Designing a minibinder against cytidine deaminase

Cytidine deaminase converts cytidine to uridine. The site addressed here is made largely of loops and short stretches of helix, with aromatic side chains and backbone groups available to an 81-residue helical minibinder.

Target sequence: MATTDLIELAIETSKQAYVPYSHFPVGAVLVAKDGNIYTGVNIENASYPLTNCGERTAIFKAVSEGQREFSELIVYGQTEKPISPCGACRQVMVEFFEQDLKVTLVAKDKSTVEMTVGELLPYSFTDLN

Starting binder: GNYYFTKKDYQLLAYFRMELNNEFLDLQMELWKISPRDYKRLYRKSLMAEYLVEGGEISPKEFVRMVRDLIEEAKEILARN

Folding the sequences together gives this model.
Amino acid sequence: MATTDLIELAIETSKQAYVPYSHFPVGAVLVAKDGNIYTGVNIENASYPLTNCGERTAIFKAVSEGQREFSELIVYGQTEKPISPCGACRQVMVEFFEQDLKVTLVAKDKSTVEMTVGELLPYSFTDLN
Amino acid sequence: GNYYFTKKDYQLLAYFRMELNNEFLDLQMELWKISPRDYKRLYRKSLMAEYLVEGGEISPKEFVRMVRDLIEEAKEILARN
């Protein structure tokens, strides 16, 4: 389970989001197995294809610095139920994360749901023919 | 494609992330339990719709319609078991 400190970091991180168009900030905290922490926020662009989500920002930051092994991801959004990653972000997760990596999804009221990467995208470990 | 999205377009995409995506995920988790083949098919369609809207090939309004259609299809599959 994610610690209170990591959840508060995701919330604080979300305040750095660049979201002038949607006004919907998302904060992500990615913990590497070596203990290093990588944060990410959504970064919008007037040309929508250039927009980047908070989860991907954190993942790509860590990977670009050479990280390949991770222990958990925390995602915060100002939603009534714990925020859920979109399909594109889940596909990025399965590229870099083990199936059992824990993802903590955090709502506006700080309520949480914990899922594994495998639960978020179950077909990724059952390649059905 | 049209890469410029209005403020309303961005609000539709936020609505998707706040509401529809959670509903779709819940249905997909149930669908996975009963029909992994239908789960995979609907997930691939949803992922394609996301790529199309991210690439400016469809509007956010059309994207939300496509997601709603997938939600309804998932509900139909679950209802008939």

All structures and binding outcomes below are computed predictions, not measurements. Substitutions are always in the binder, and each design is made from and compared with the best so far, called the working design.

1. Tyr3Trp/Trp32Glu/Pro36Phe/Lys40Leu is expected to hurt binding. In the starting binder, Tyr3 makes a backbone hydrogen bond with target Tyr48, Trp32 rests on target Pro122 and Tyr123, and Lys40 also meets that tyrosine. The variant cannot be placed reliably. Putting a carboxylate against those rings may be costly, but no substitution is tested alone.

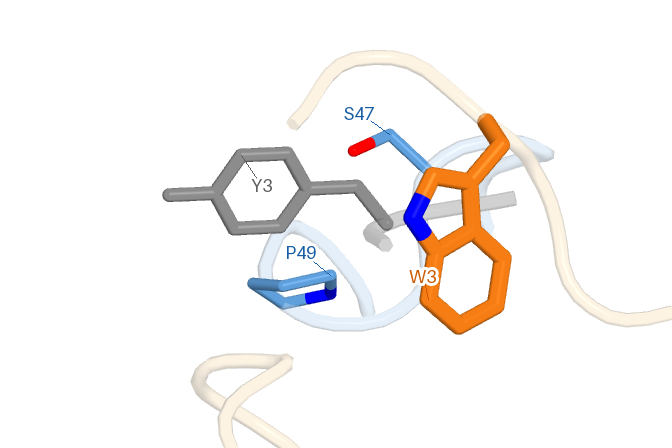
Tyr3Trp, laid onto the earlier pose near target Ser47 and Pro49, with the old side chain gray, the new one orange and target residues blue. The close-ups each come from a single predicted structure, whose polar contacts are dashed; the discussion ignores those that don't recur across predictions.

2. Lys7Gln/Tyr10Phe/Leu25Lys/Arg37Ile is predicted to be harmless, though no improvement. Phe10 keeps the ring's packing against target Tyr21, Ser22, Glu44 and Tyr48 but loses the hydrogen bonds to target Thr51 and the Asn45 backbone. Gln7 gains a hydrogen bond to target His23, and Lys25 still lies against target Arg90. The hydroxyl at position 10 may be dispensable, or its loss offset. The starting binder remains the working design.

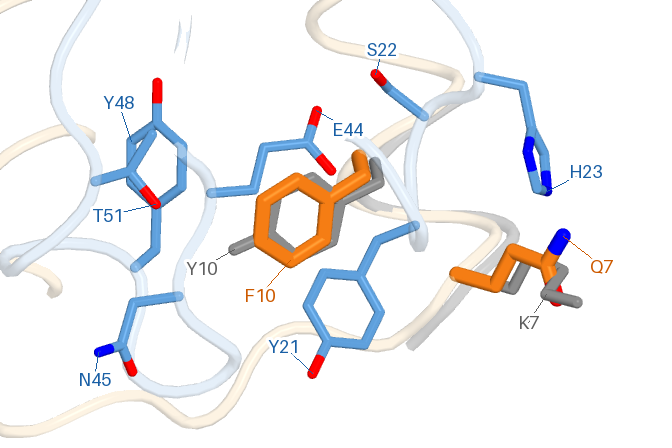
Tyr10Phe and Lys7Gln with target Tyr21, His23, Asn45, Tyr48 and Thr51.

3. With Tyr10Trp/Leu25Trp, the modelled interface improves. Trp10 packs against the same target residues as the tyrosine, without its hydrogen bonds. Leu25 met only target Arg90, whereas Trp25 also reaches target Gly87 and Leu121. The broader rings plausibly bury more surface, outweighing contacts lost by binder Ala14 and Arg17. Both substitutions enter the working design.

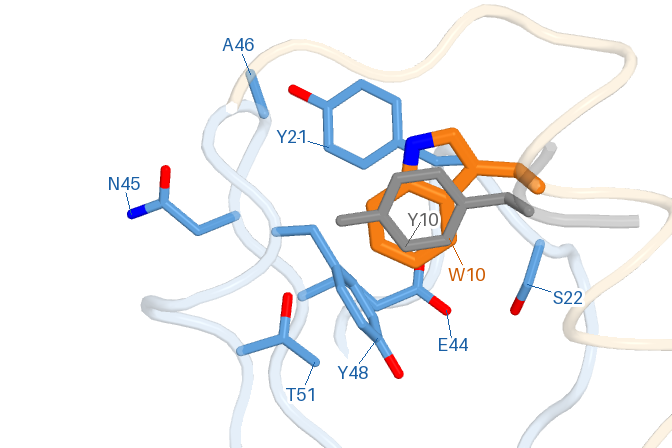
Tyr10Trp among target Tyr21, Ser22, Glu44 and Tyr48.

4. Phe16Ser/Tyr43Glu/Glu50Asp is predicted to impair binding severely. Ser16 loses the phenylalanine's contact with target Cys86. Glu43 still meets target Leu121 but gives up the tyrosine's hydrogen bonds to target Gln91 and the Gly87 backbone. Asp50 keeps its hydrogen bonds to the backbone of target Gly87 and Ala88, yet no longer packs on Cys86 or Gly87. Smaller side chains probably leave this region poorly covered.

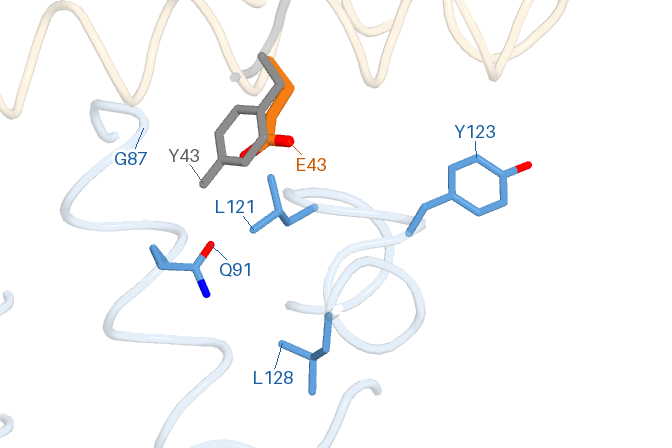
Tyr43Glu with target Gly87, Gln91 and Leu121.

5. Tyr3Trp/Asn21His is expected to hurt considerably. Trp3 adds a backbone hydrogen bond to target Ser47 but leaves target Pro49. His21 retains the asparagine's hydrogen bonds to the backbone of target Ser84 and Pro85 and packs against that loop, while binder Trp25 loses target Gly87. The larger ring may crowd the loop, but these contacts do not explain so large a decline.

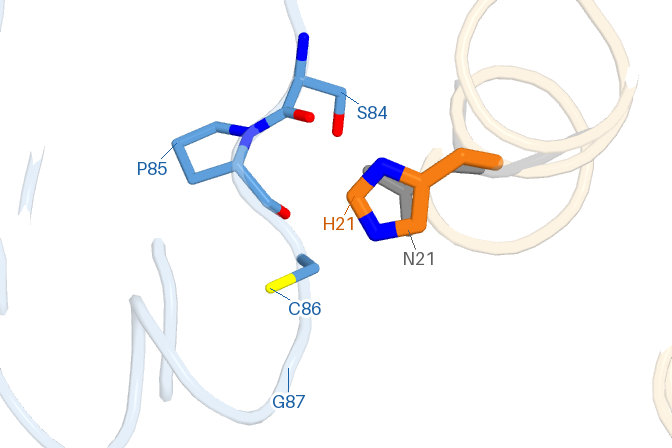
Asn21His beside target Ser84, Pro85 and Cys86.

6. Met29Tyr/Trp32Phe/Lys40Ile is predicted to be helpful. Where Met29 only grazed the target, Tyr29 packs on target Met115 and hydrogen-bonds to Arg90. Phe32 meets target Tyr123 as well as Pro122. Ile40 stays against target Tyr123, giving up the lysine's salt bridge to target Asp127. A better fit to this largely nonpolar patch apparently compensates, and all three substitutions are carried forward.

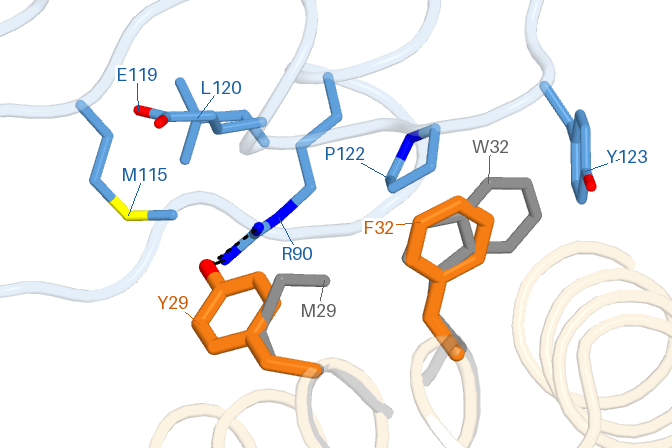
Met29Tyr and Trp32Phe with target Arg90, Met115, Pro122 and Tyr123.

7. With Asn22Tyr/Leu47Phe/Glu50Asp, the modelled interface deteriorates sharply, and no dependable binding position emerges. Asn22 had hydrogen-bonded to the backbone of target Pro82, while Leu47 and Glu50 lay against target Gly87 and its neighbours. Aromatic rings may be too bulky so near the backbone. Asp50 also appeared in design 4, making it suspect without isolating its effect.

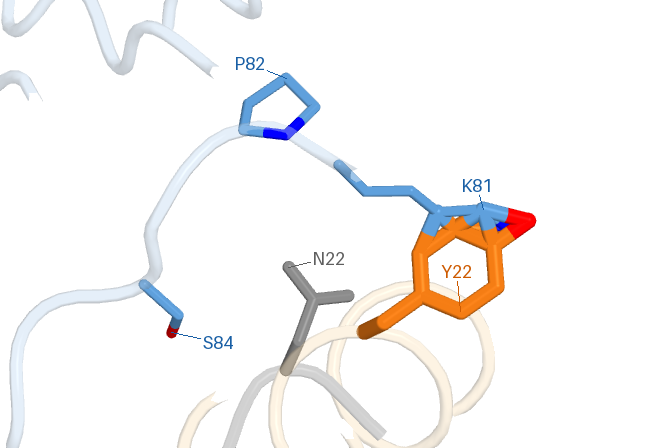
Asn22Tyr near target Lys81, Pro82 and Ser84.

8. Trp10Tyr/Phe32Tyr/Arg44Gln is predicted to be harmful. Tyr10 preserves the packing and regains a hydrogen bond to the backbone of target Asn45. Tyr32 keeps target Pro122 but loses Tyr123, and Gln44 drops a faint contact with target Asp127. The restored bond seemingly cannot make up for a smaller ring at position 10 and the other losses.

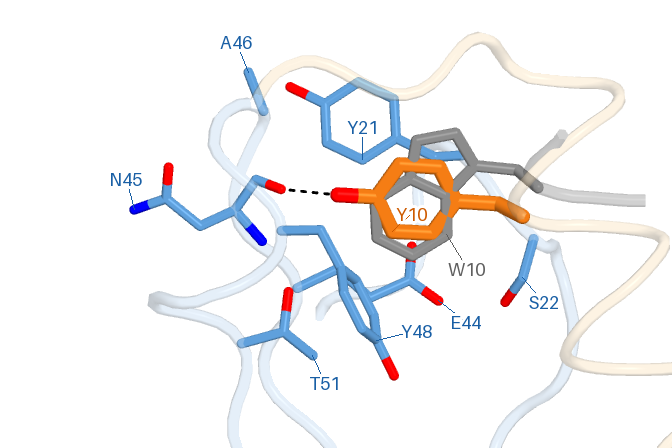
Trp10Tyr with target Tyr21, Glu44, Asn45 and Tyr48.

9. Trp10Tyr/Leu13Phe/Asn21Glu/Phe32Tyr is expected to hurt greatly. The model finds no convincing placement. Both tyrosines were present in design 8, whose decline was milder, so suspicion falls on the other substitutions. Phe13 may crowd target Tyr48, where the leucine packed. Glu21, when charged, cannot donate hydrogen bonds to backbone carbonyls around target Ser84 and Pro85 as an amide can.

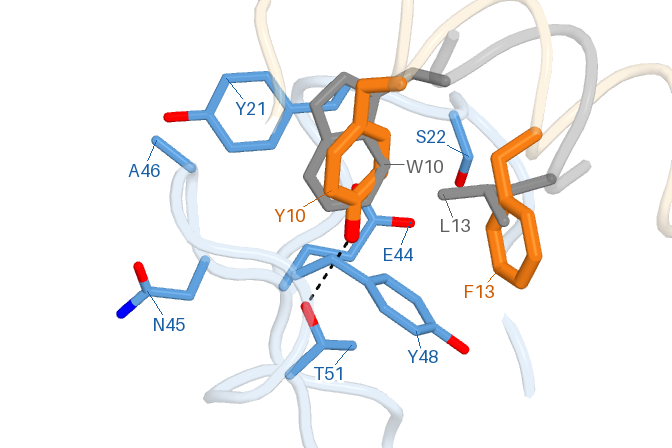
Trp10Tyr and Leu13Phe with target Tyr21, Ser22, Glu44 and Tyr48.

10. Phe5Tyr/Leu47Met/Glu50Gln/Tyr51Pro is predicted to impair binding heavily. Tyr5 stays on target Tyr48, but Met47 loses target Ala88. Gln50 forfeits the glutamate's hydrogen bonds to the backbone of target Gly87 and Ala88. These residues begin a helix, whose free NH groups suit a carboxylate. Pro51 may also distort the binder's second helix, so the cause is uncertain.

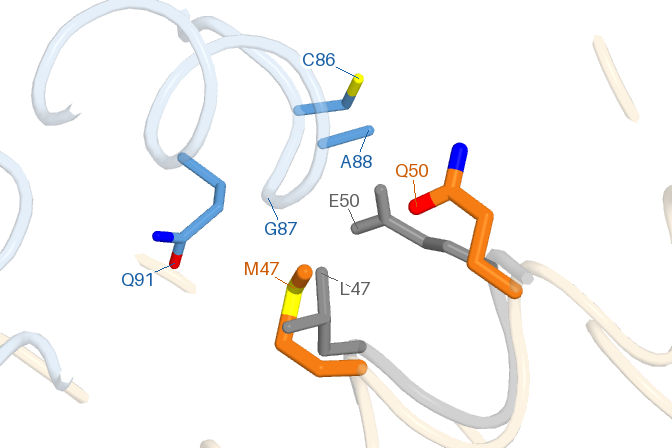
Glu50Gln and Leu47Met beside target Cys86, Gly87 and Ala88.

11. Ala14Val/Phe16Trp/Ser46Glu/Val53Ile is predicted to improve binding. Val14 and Ile53 turn glancing contacts into packing on target Ser22 and Tyr48, respectively. Trp16 remains on target Cys86, and Glu46 just brushes target Gly87. Binder Arg17 loses its salt bridge to target Glu55, and binder Asn22 its hydrogen bond to target Pro82. Modest enlargements probably fill enough space to compensate. All four substitutions join the working design.

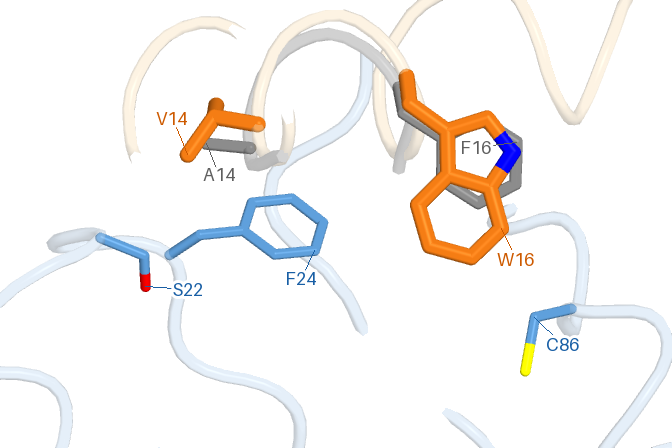
Ala14Val and Phe16Trp with target Ser22, Phe24 and Cys86.

12. Tyr3Arg/Phe5Arg/Ile40Phe/Tyr43Lys is predicted to be very harmful, leaving the binder's position unresolved. Tyr3 and Phe5 had covered target Pro49 and Tyr48, Ile40 met target Tyr123, and Tyr43 linked target Gln91 and Leu121. Flexible, charged chains are probably poor replacements for the rings, and Lys43 may be repelled by target Arg90.

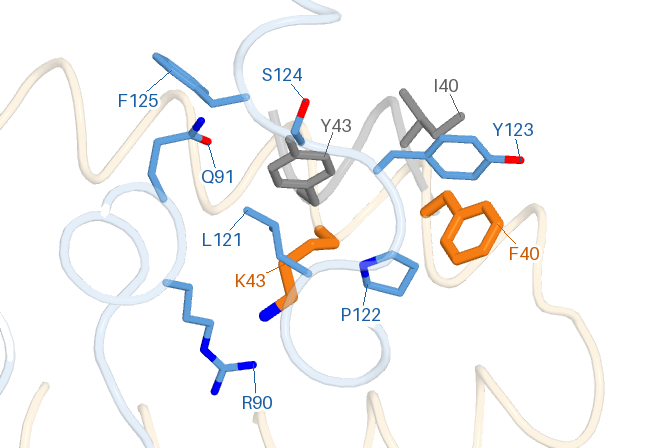
Tyr43Lys and Ile40Phe with target Arg90, Gln91, Leu121 and Tyr123.

13. Under Arg37Glu/Met48Tyr, the modelled interface deteriorates badly. No reliable complex is obtained, although neither original residue made steady contact with the target. Contacts therefore offer no explanation; a disturbance of the binder's own fold is one possibility.

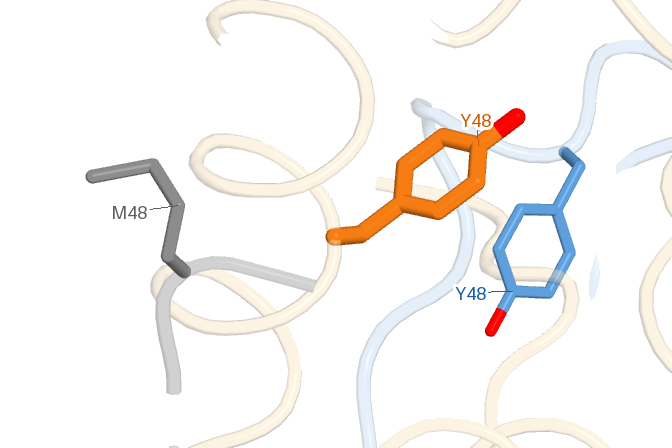
Binder Met48Tyr, laid onto the earlier pose and shown with the target's Tyr48.

14. Trp10Leu/Asn21Trp/Tyr51Leu/Ile53Phe is expected to hurt binding severely. Again the binder cannot be placed with confidence. Leu10 offers less surface to the hollow between target Tyr21 and Tyr48, and Phe53 adds bulk beside the latter. Trp21 removes the amide that bonded to target Ser84 and Pro85. Together with designs 5 and 9, this suggests little room for a larger residue there.

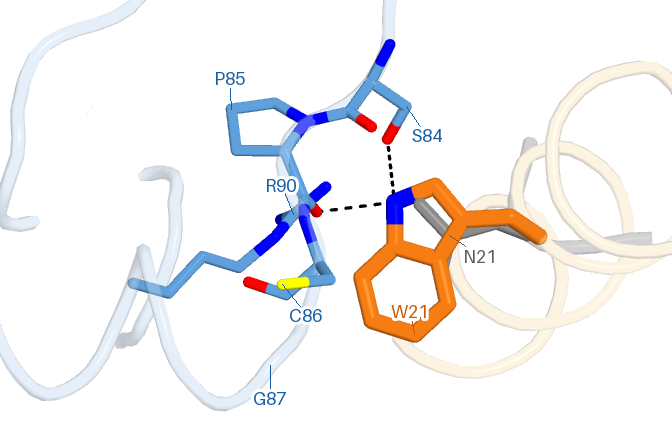
Asn21Trp beside target Ser84, Pro85 and Cys86.

15. Phe5Thr/Glu46Leu/Glu50Tyr/Ile53Lys is predicted to impair binding markedly. Thr5 gains hydrogen bonds to the backbone of target Ala46 and Tyr48, and Lys53 still packs on that tyrosine. Tyr50 keeps a hydrogen bond to target Gly87 but not Ala88, while binder Leu47 loses target Gly87. New contacts elsewhere apparently do not offset a poorer fit at the start of this target helix.

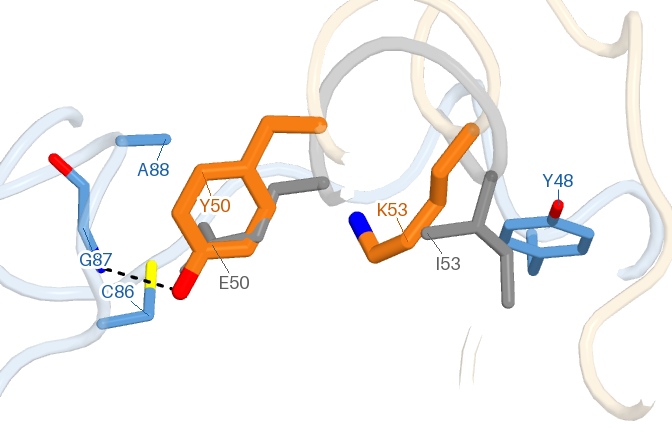
Glu50Tyr and Ile53Lys with target Tyr48, Cys86, Gly87 and Ala88.

16. Phe5Met/Trp10Tyr/Tyr29His is expected to hurt. Met5 stays on target Tyr48 and adds a backbone hydrogen bond with target Ala46. Tyr10 bonds to target Asn45 and Thr51 but no longer packs on Glu44. His29 meets target Met115 and Leu120 without the hydrogen bond to Arg90. Reduced aromatic surface may again outweigh the polar gains.

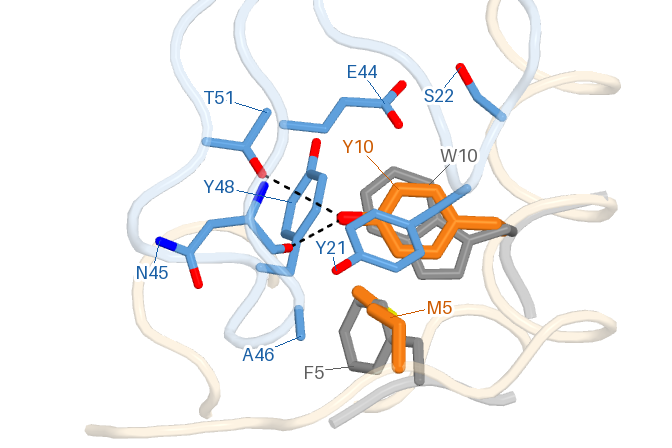
Trp10Tyr and Phe5Met with target Tyr21, Glu44, Asn45, Tyr48 and Thr51.

Design 11, which also carries the substitutions of designs 3 and 6, is the best overall. Its interface is modelled with confidence, and it is predicted to bind far better than the starting binder.

Final binder: GNYYFTKKDWQLLVYWRMELNNEFWDLQYELFKISPRDYIRLYRKELMAEYLIEGGEISPKEFVRMVRDLIEEAKEILARN

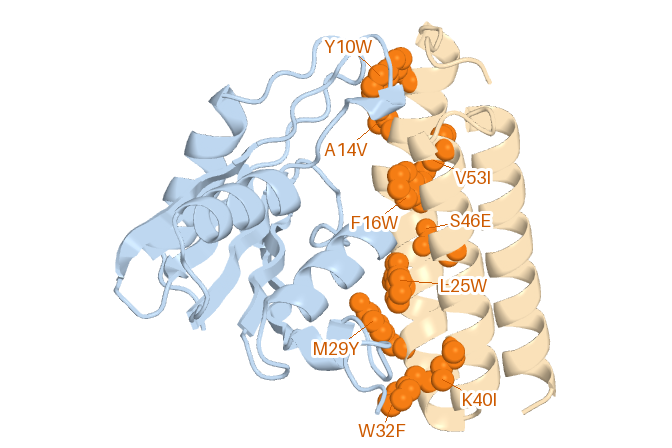
The final complex, with the target pale blue, the binder pale orange and side chains that differ from the start as orange spheres.

Because substitutions were made in groups, individual preferences remain inferences. Around target Tyr21, Ser22 and Tyr48, the predictions favor nonpolar coverage from the binder: tryptophan at position 10, aromatic residues at 3 and 5, and aliphatic ones at 13, 14 and 53. Across target Arg90, Gln91, Met115 and Leu121 to Tyr123, they favor binder Trp25, Tyr29, Phe32, Tyr39, Ile40 and Tyr43, with the tyrosines supplying hydrogen bonds as well as packing.

Between these patches, target Ser84 to Ala88 appears to need a precise fit. The predictions favor small binder amides at 21 and 22, an aromatic ring at 16, leucine at 47, and a glutamate at 50 with both the charge and the reach to meet the start of the target helix. They disfavor bulk at 21 and 22, charged replacements for interface rings, proline within the second helix, and giving up packing merely to add hydrogen bonds.